Scientist: The target is a MarR family transcriptional regulator from Bacillota: MQYYGHKISKTARVFSKKLNNVLSPMGLYSSQWGILMCLHYRSTLTQVQISNYLDVEAPTITRTLTRLEEMGWVIRAEGEDKRERYVSLSPQAQAKFPEWLDAAIQLEKAALRDIPEEDLATFNRILQKMNDNLNNLQLAESESEQDSAIS

The starting design is a 72-residue minibinder: MTEREQLDRLNNLKARLEAAGDDSEKVLEVFLEAEELDEELEKNMPEFYKKEGLKQLIKLYRKIGEIAKRKQ

Co-folded model of the target and the binder:
């Protein structure tokens, strides 16, 4: 049975396995990569902001941040609102990030090898349209909630 | 699932991590299994997770981080 949703899920699993192979020798795992990228490019974030950026549920973000903190890659930070729990990259993670990024970029290049730029542009548009279609289904069910979660 | 069974699983992960040394593939296997157990315990045994499971998992993650820093 050949569903496009199934094809996407299978490719995502393969990508995660390969990312684990290239990152784990450096002490990082594919489940953590998205959070580290968020923190690298946006500096200090709350758990809610991370959850929203990655479209990942809060319990998963909380567990992953706990792992990152205990591994020494993330530290707790204070921000303007003391009631908020802010996190940022540790100095050790900031120092290692260029190596992690280089490994991730090399994997990306290998995954895209021999794919014409035109096809990648089309692929991006297809993925965006699929996401829009799926979010419109959820939007129809939760329109009032959507207004509060724009950020 | 029983608390004794889950303690046995956690002890097995600890022993395998100690045996792995600097072998990154073996450490990865332990991490992935710990990650699954972490989610499983929180969802299915929340009282054991809060009382004991999370503490044991935190020790594992801390040790994995120490191994990673040694490999610099």
């Amino acid at each position: 049975m050949q569903y496009y949703g199934h094809k996407i899920s299978k490719t995502a699993r393969v990508f995660s396995k390969k990312l684990n192979n290239v990152l784990s020798p450096m002490g990082l795992y594919s489940s953590q990569w998205g959070i580290l990228m968020c923190l690298h490019y946006r500096s200090t974030l709350t758990q809610v902001q991370i959850s929203n950026y990655l479209d990942v549920e809060a319990p998963t973000i909380t567990r992953t941040l706990t792992r990152l903190e205990e591994m020494g890659w993330v530290i707790r930070a204070e921000g303007e609102d003391k009631r908020e729990r802010y996190v940022s990259l540790s100095p050790q993670a900031q120092a290692k990030f260029p190596e992690w990024l280089d490994a991730a970029i090399q994997l990306e290049k290998a995954a895209l090898r021999d794919i014409p730029e035109e096809d990648l542009a089309t692929f991006n548009r297809i993925l965006q349209k699929m996401n829009d279609n799926l979010n419109n289904l959820q939007l129809a069910e939760s329109e009032s909630e959507q207004d509060s979660a724009i950020s | 699932m029983t608390e004794r069974e889950q303690l046995d699983r956690l002890n097995n992960l600890k022993a395998r991590l100690e045996a792995a040394g600097d072998d990154s593939e073996k450490v990865l296997e332990v991490f992935l299994e710990a990650e699954e157990l972490d989610e499983e315990l929180e969802k299915n045994m929340p009282e054991f997770y809060k009382k004991e499971g999370l503490k044991q998992l935190i020790k594992l993650y801390r040790k994995i981080g120490e191994i990673a820093k040694r490999k610099q």

How does it sit?

Colleague: Every structure and binding outcome here is computed, not measured. The binder docks through helices 2 and 4. Its Leu28, Phe31 and Ile64 gather around target Tyr29, and its Tyr61 lies against target Arg67 and Met71. Binder Glu35, Asp38, Glu39 and Glu42 form an acidic strip facing target Arg63 and Arg67.

Scientist: Take that as the parent. Binder Ile64 rests on target Tyr29 and Met71, while binder Lys69 grazes target Met71, Gly72 and Trp73. Is Ile64 to Gln with Lys69 to Met expected to increase affinity?

Colleague: No, a large decrease is expected, with no reliable pose. A polar amide may suit that hydrophobic patch poorly, though neither edit is isolated.

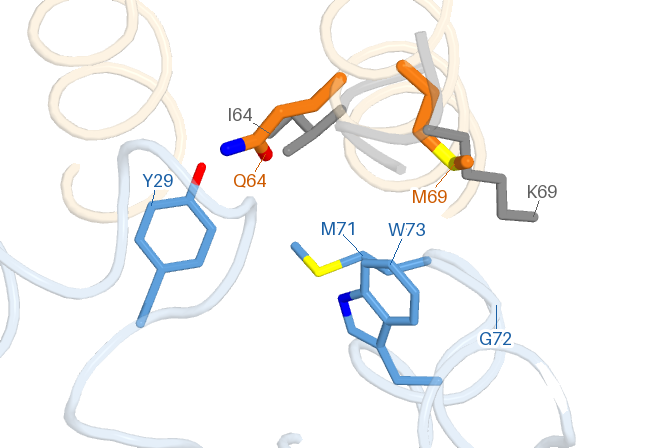
Ile64 to Gln and Lys69 to Met on the parent's pose, with old side chains gray, new ones orange, and target Tyr29, Met71, Gly72 and Trp73 blue. In every panel, a dashed line is a polar contact in that particular model; a bond that most other predictions lack is treated as absent in the text.

Scientist: Binder Glu35 and Asp38 both form salt bridges with target Arg67, and Glu35 hydrogen-bonds to target Ser31. Is Glu35 to Leu with Asp38 to Glu worse than the parent?

Colleague: Yes, it is predicted to be far worse and cannot be placed confidently. Leucine can make neither polar interaction, a plausible cause.

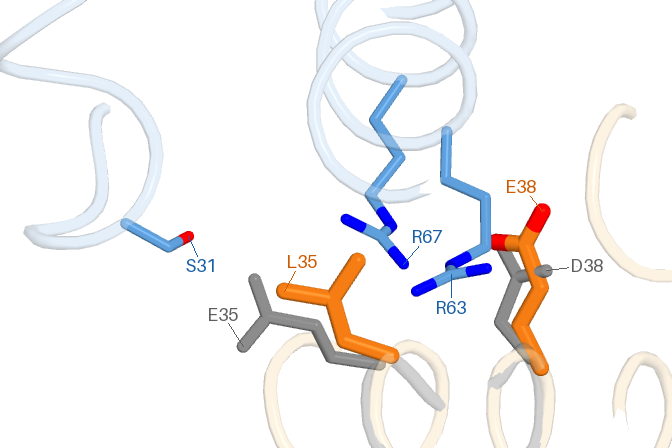
Glu35 to Leu and Asp38 to Glu on the parent's pose, with target Ser31, Arg63 and Arg67.

Scientist: Binder Phe31 touches target Tyr29, Arg67 and Met71. Does Phe31 to Ile, with the same Glu35 to Trp, strengthen or weaken predicted binding?

Colleague: It weakens it greatly, leaving no dependable pose. Losing the flat ring, replacing an acid with something bulky, or both could be responsible.

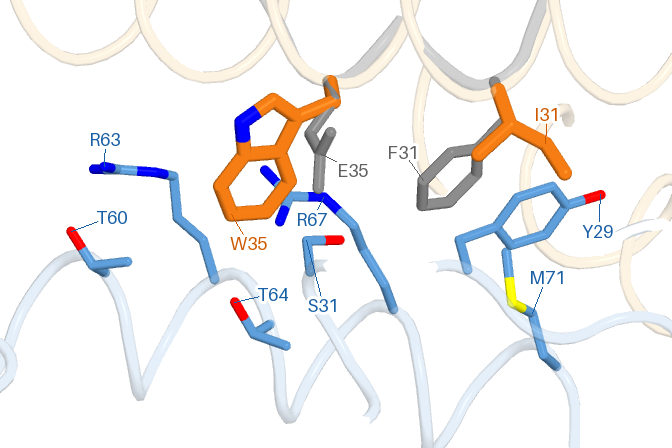
Phe31 to Ile and Glu35 to Trp on the parent's pose, with target Tyr29, Ser31, Arg67 and Met71.

Scientist: Binder Glu33 has no lasting target contact, and binder Tyr49 only brushes target Arg63. Should Glu33 to Gln with Tyr49 to Ala raise affinity?

Colleague: No, a decrease is expected. Neither new residue engages the target, and the small packing shifts elsewhere don't explain the loss.

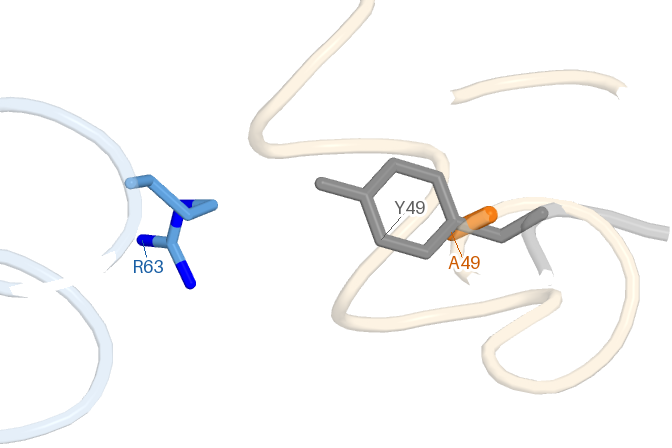
Tyr49 to Ala, with target Arg63.

Scientist: Binder Asp38 meets target Arg63 and Arg67, while binder Lys69 has only its glancing contacts. Is Asp38 to Glu with Lys69 to Arg worse than the parent?

Colleague: No, it is predicted to bind better and becomes the parent. Glu38 keeps the same contacts, while Arg69 hydrogen-bonds to the backbone of target Met71 and lies against target Trp73. That added hold may explain the gain, though the edits come together.

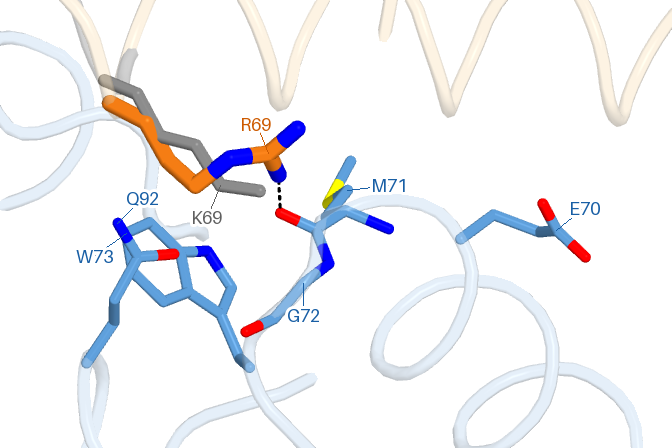
Lys69 to Arg, with target Met71, Gly72, Trp73 and Gln92.

Scientist: Binder Tyr61 leans on and hydrogen-bonds to target Arg67, and the binder's terminal Gln72 touches target Lys96. Does Tyr61 to Asn with Gln72 to Leu strengthen or weaken binding?

Colleague: It is predicted to weaken it sharply, with no trustworthy placement. Asparagine is probably too short to replace the ring and its hydroxyl.

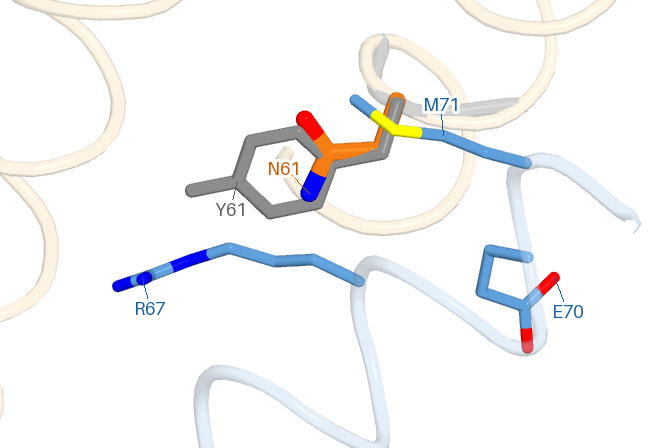
Tyr61 to Asn on the parent's pose, with target Arg67, Glu70 and Met71.

Scientist: Binder Leu54 makes no consistent contact, and binder Ile58 rests on target Thr66 and Glu70. Is Leu54 to Asn with Ile58 to Gly expected to increase affinity?

Colleague: Yes, an increase is expected, and this candidate becomes the parent. Asn54 hydrogen-bonds to target Arg67, while Gly58 hardly meets the target. Arg67 loses its contacts with binder Phe31 and Glu35, and Phe31 gains target Gln32. Removing the side chain at 58 may let the arginine settle toward the new amide.

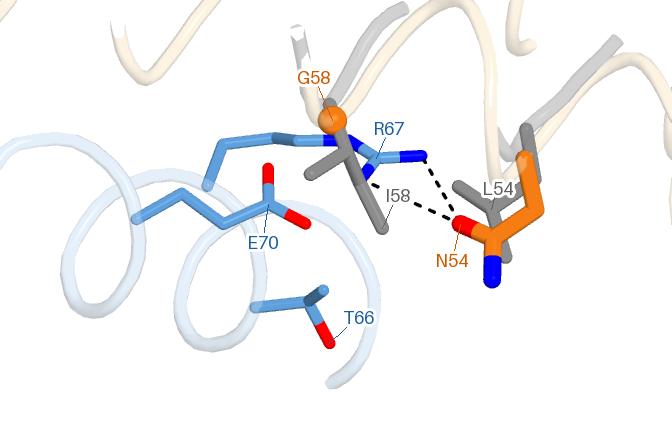
Leu54 to Asn and Ile58 to Gly, with target Thr66, Arg67 and Glu70.

Scientist: Binder Phe31 now touches target Tyr29 and Gln32, and binder Arg69 holds target Met71, Trp73 and Gln92. Is Phe31 to Tyr with Arg69 to Phe worse than the parent?

Colleague: Yes, modelled binding is far worse. Tyr31 adds hydrogen bonds to target Ser31 and Gln32. Phe69 still packs but loses the backbone hydrogen bond, which may outweigh them.

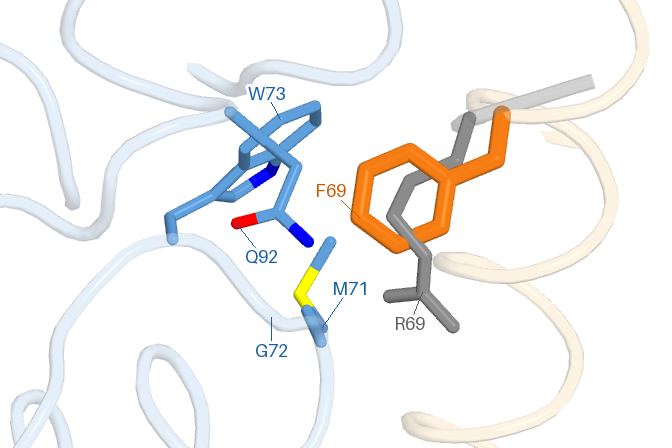
Arg69 to Phe, with target Met71, Gly72, Trp73 and Gln92.

Scientist: Binder Glu35 retains its bond to target Ser31, and binder Arg62 lies against target Glu70. Does Glu35 to Leu with Arg62 to Thr strengthen or weaken predicted binding?

Colleague: It weakens it greatly, and the pose becomes uncertain. Leucine cannot accept that hydrogen bond, and threonine removes a positive charge beside an acid. Either could matter.

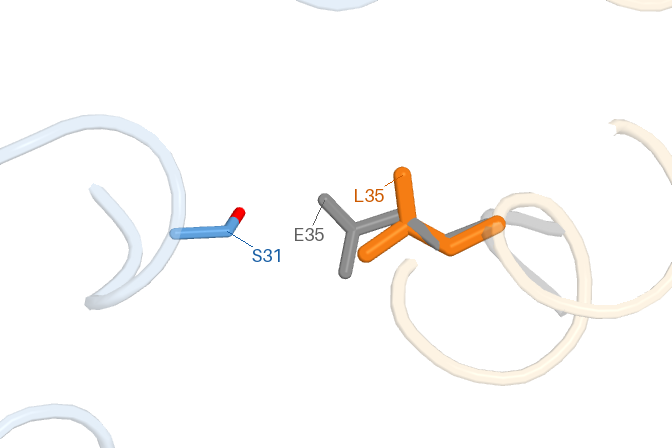
Glu35 to Leu on the parent's pose, with target Ser31.

Scientist: Binder Glu42 forms a salt bridge with target Arg63, and binder Asn54 bonds to target Arg67. Should Glu42 to Arg with Asn54 to Gln raise affinity?

Colleague: No, a large drop is expected. Arg42 puts positive charge beside Arg63, and the longer Gln54 loses its hold on the target. Repulsion and the missing bond are both likely costs.

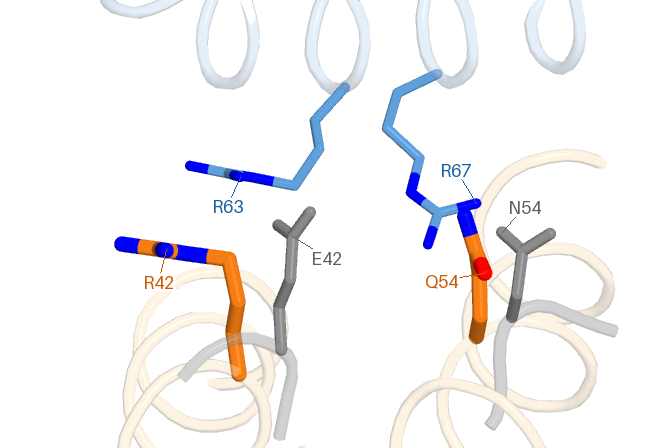
Glu42 to Arg and Asn54 to Gln, with target Arg63 and Arg67.

Scientist: Binder Glu39 pairs with target Arg63, and binder Gly58 skims target Arg67 and Glu70. Is Glu39 to Asp with Gly58 to Ala worse than the parent?

Colleague: Yes, far worse by prediction. Yet Asp39 forms salt bridges with both arginines and Ala58 rests on Glu70, so the contacts don't explain it.

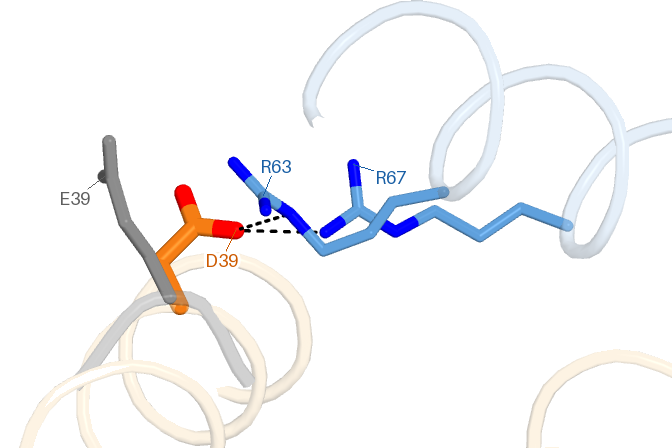
Glu39 to Asp, with target Arg63 and Arg67.

Scientist: Binder Leu28 nestles against target Asn20, Ser24 and Tyr29, while binder Arg69 bonds to the target's Met71 backbone. Does Leu28 to Phe with Arg69 to Leu strengthen or weaken binding?

Colleague: It is predicted to weaken it greatly. Phe28 keeps the same neighbours, but binder Ile64 loses target Tyr29, perhaps through crowding. Leu69 packs without the backbone bond, another possible cost.

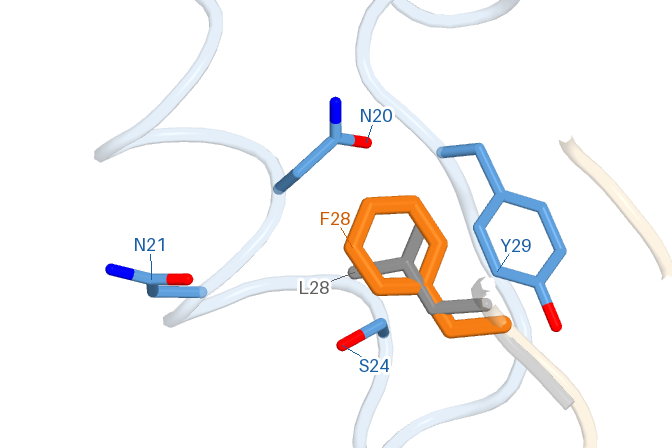
Leu28 to Phe, with target Asn20, Asn21, Ser24 and Tyr29.

Scientist: Binder Leu57 only grazes target Arg67 and Glu70. Is Leu57 to Glu, together with the same Leu28 to Phe, expected to increase affinity?

Colleague: No, a large decrease is expected, with no reliable pose. Suspicion falls again on the bulkier ring, though Glu57 might also repel target Glu70.

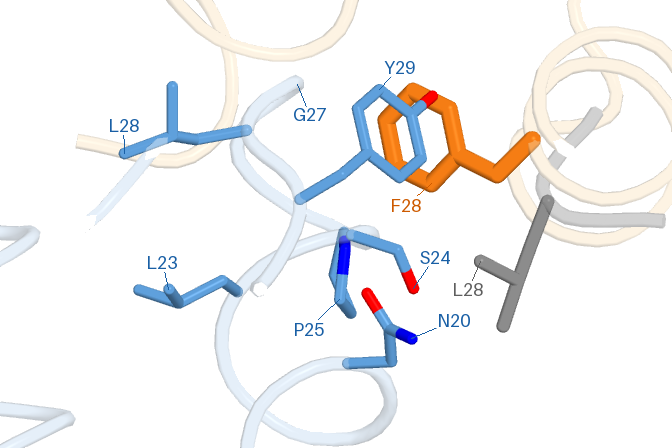
Leu28 to Phe on the parent's pose, with target Asn20, Ser24, Pro25 and Tyr29.

Scientist: Binder Gly58 sits near target Arg67 and Glu70, and binder Gly65 just reaches target Met71. Is Gly58 to Lys with Gly65 to Val worse than the parent?

Colleague: Yes, computed binding is far worse, and no convincing pose emerges. Added side chains may hold helix 4 away from the target.

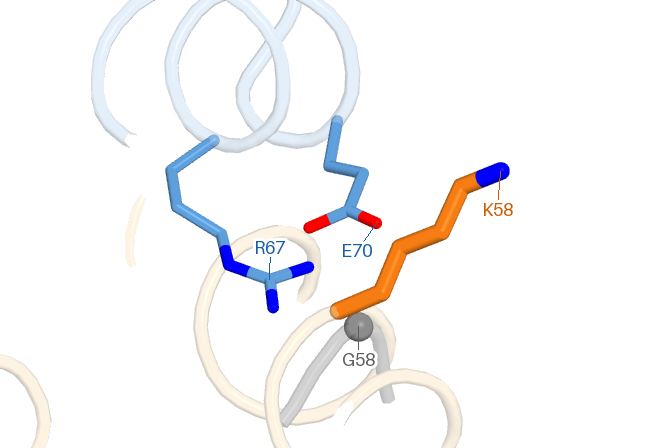
Gly58 to Lys on the parent's pose, with target Arg67 and Glu70.

Scientist: Binder Ser24 brushes the target's own Ser24 and Pro25, while binder Leu60 has no lasting contact. Does Ser24 to Asp with Leu60 to Met strengthen or weaken predicted binding?

Colleague: It weakens it sharply. Asp24 rests against Pro25 and Met60 stays off the interface, so the contacts offer no clear cause.

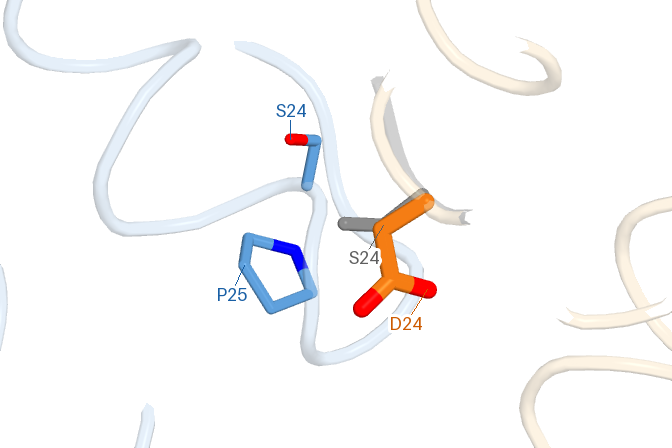
Binder Ser24 to Asp, with target Ser24 and Pro25.

Scientist: Binder Tyr49 lightly touches target Arg63 and Arg67, as binder Gly58 does target Arg67 and Glu70. Should Tyr49 to Ala with Gly58 to Thr raise affinity?

Colleague: No, a large decrease is expected. Ala49 loses contact, while Thr58 hydrogen-bonds to Arg67 and Glu70. Those bonds may not repay filling that space or removing the tyrosine.

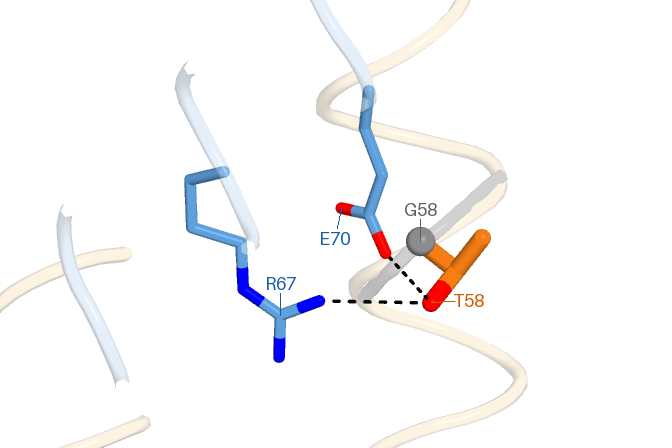
Gly58 to Thr, with target Arg67 and Glu70.

Scientist: Binder Glu38 touches target Arg63 and pairs with target Arg67, and binder Arg69 holds target Met71, Trp73 and Gln92. Is Glu38 to Asp with Arg69 to His worse than the parent?

Colleague: No, it is predicted to bind better, and both edits are kept. Each new residue preserves the old contacts, including the backbone bond, while binder Glu39 loses its salt bridge to Arg63. The contacts leave the gain unexplained.

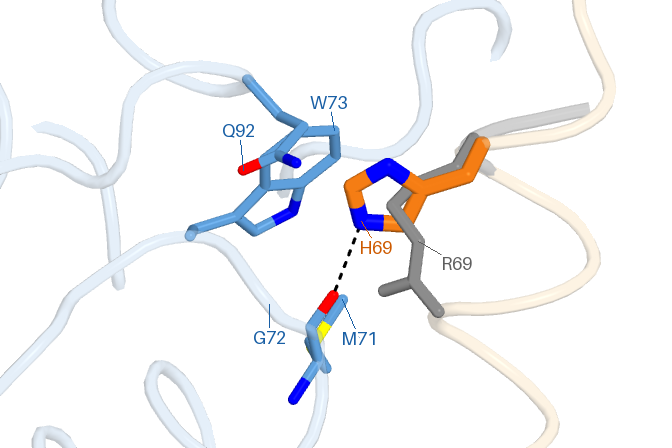
Arg69 to His, with target Met71, Gly72, Trp73 and Gln92.

Scientist: Which candidate is best overall?

Colleague: That one, whose sequence is: MTEREQLDRLNNLKARLEAAGDDSEKVLEVFLEAEELDEELEKNMPEFYKKEGNKQLGKLYRKIGEIAHRKQ

It carries Leu54 to Asn, Ile58 to Gly and Lys69 to His, with position 38 back at Asp. Its modelled interface is confident, and its predicted binding is far better than the starting design's.

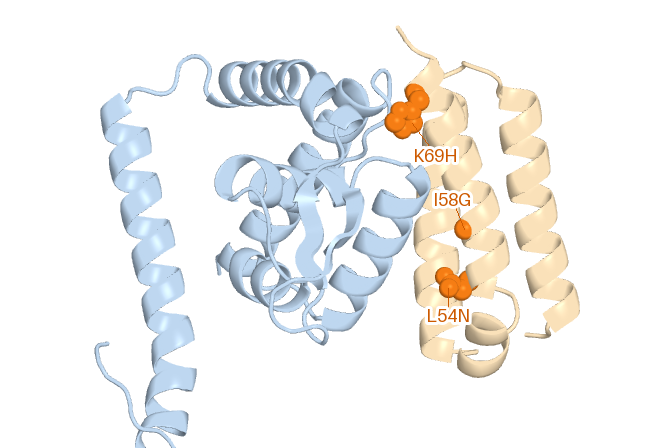
The final complex, with the target pale blue, the binder pale orange, and side chains that differ from the start as orange spheres.

Scientist: So what does this target want from a binder?

Colleague: Since the edits come in pairs, preferences at single positions are inferences. The predictions favor hydrophobic binder residues Leu28, Phe31 and Ile64 around target Tyr29, and binder Tyr61 against target Arg67 and Met71. They favor acids at binder positions 38, 39 and 42 facing target Arg63 and Arg67, with binder Glu35 bonding to target Ser31. On the binder's side of Arg67, they favor Tyr49 and Asn54 as hydrogen-bond partners and Gly58 leaving room. Binder position 69 does best with a side chain like His or Arg, which both packs against target Trp73 and donates a hydrogen bond to the target's Met71 backbone.

They disfavor candidates that put positive charge at binder position 42, nonpolar groups at 35 or 69, amides at 61 or 64, or extra bulk at 28, 58 or 65, even when that bulk brings new contacts.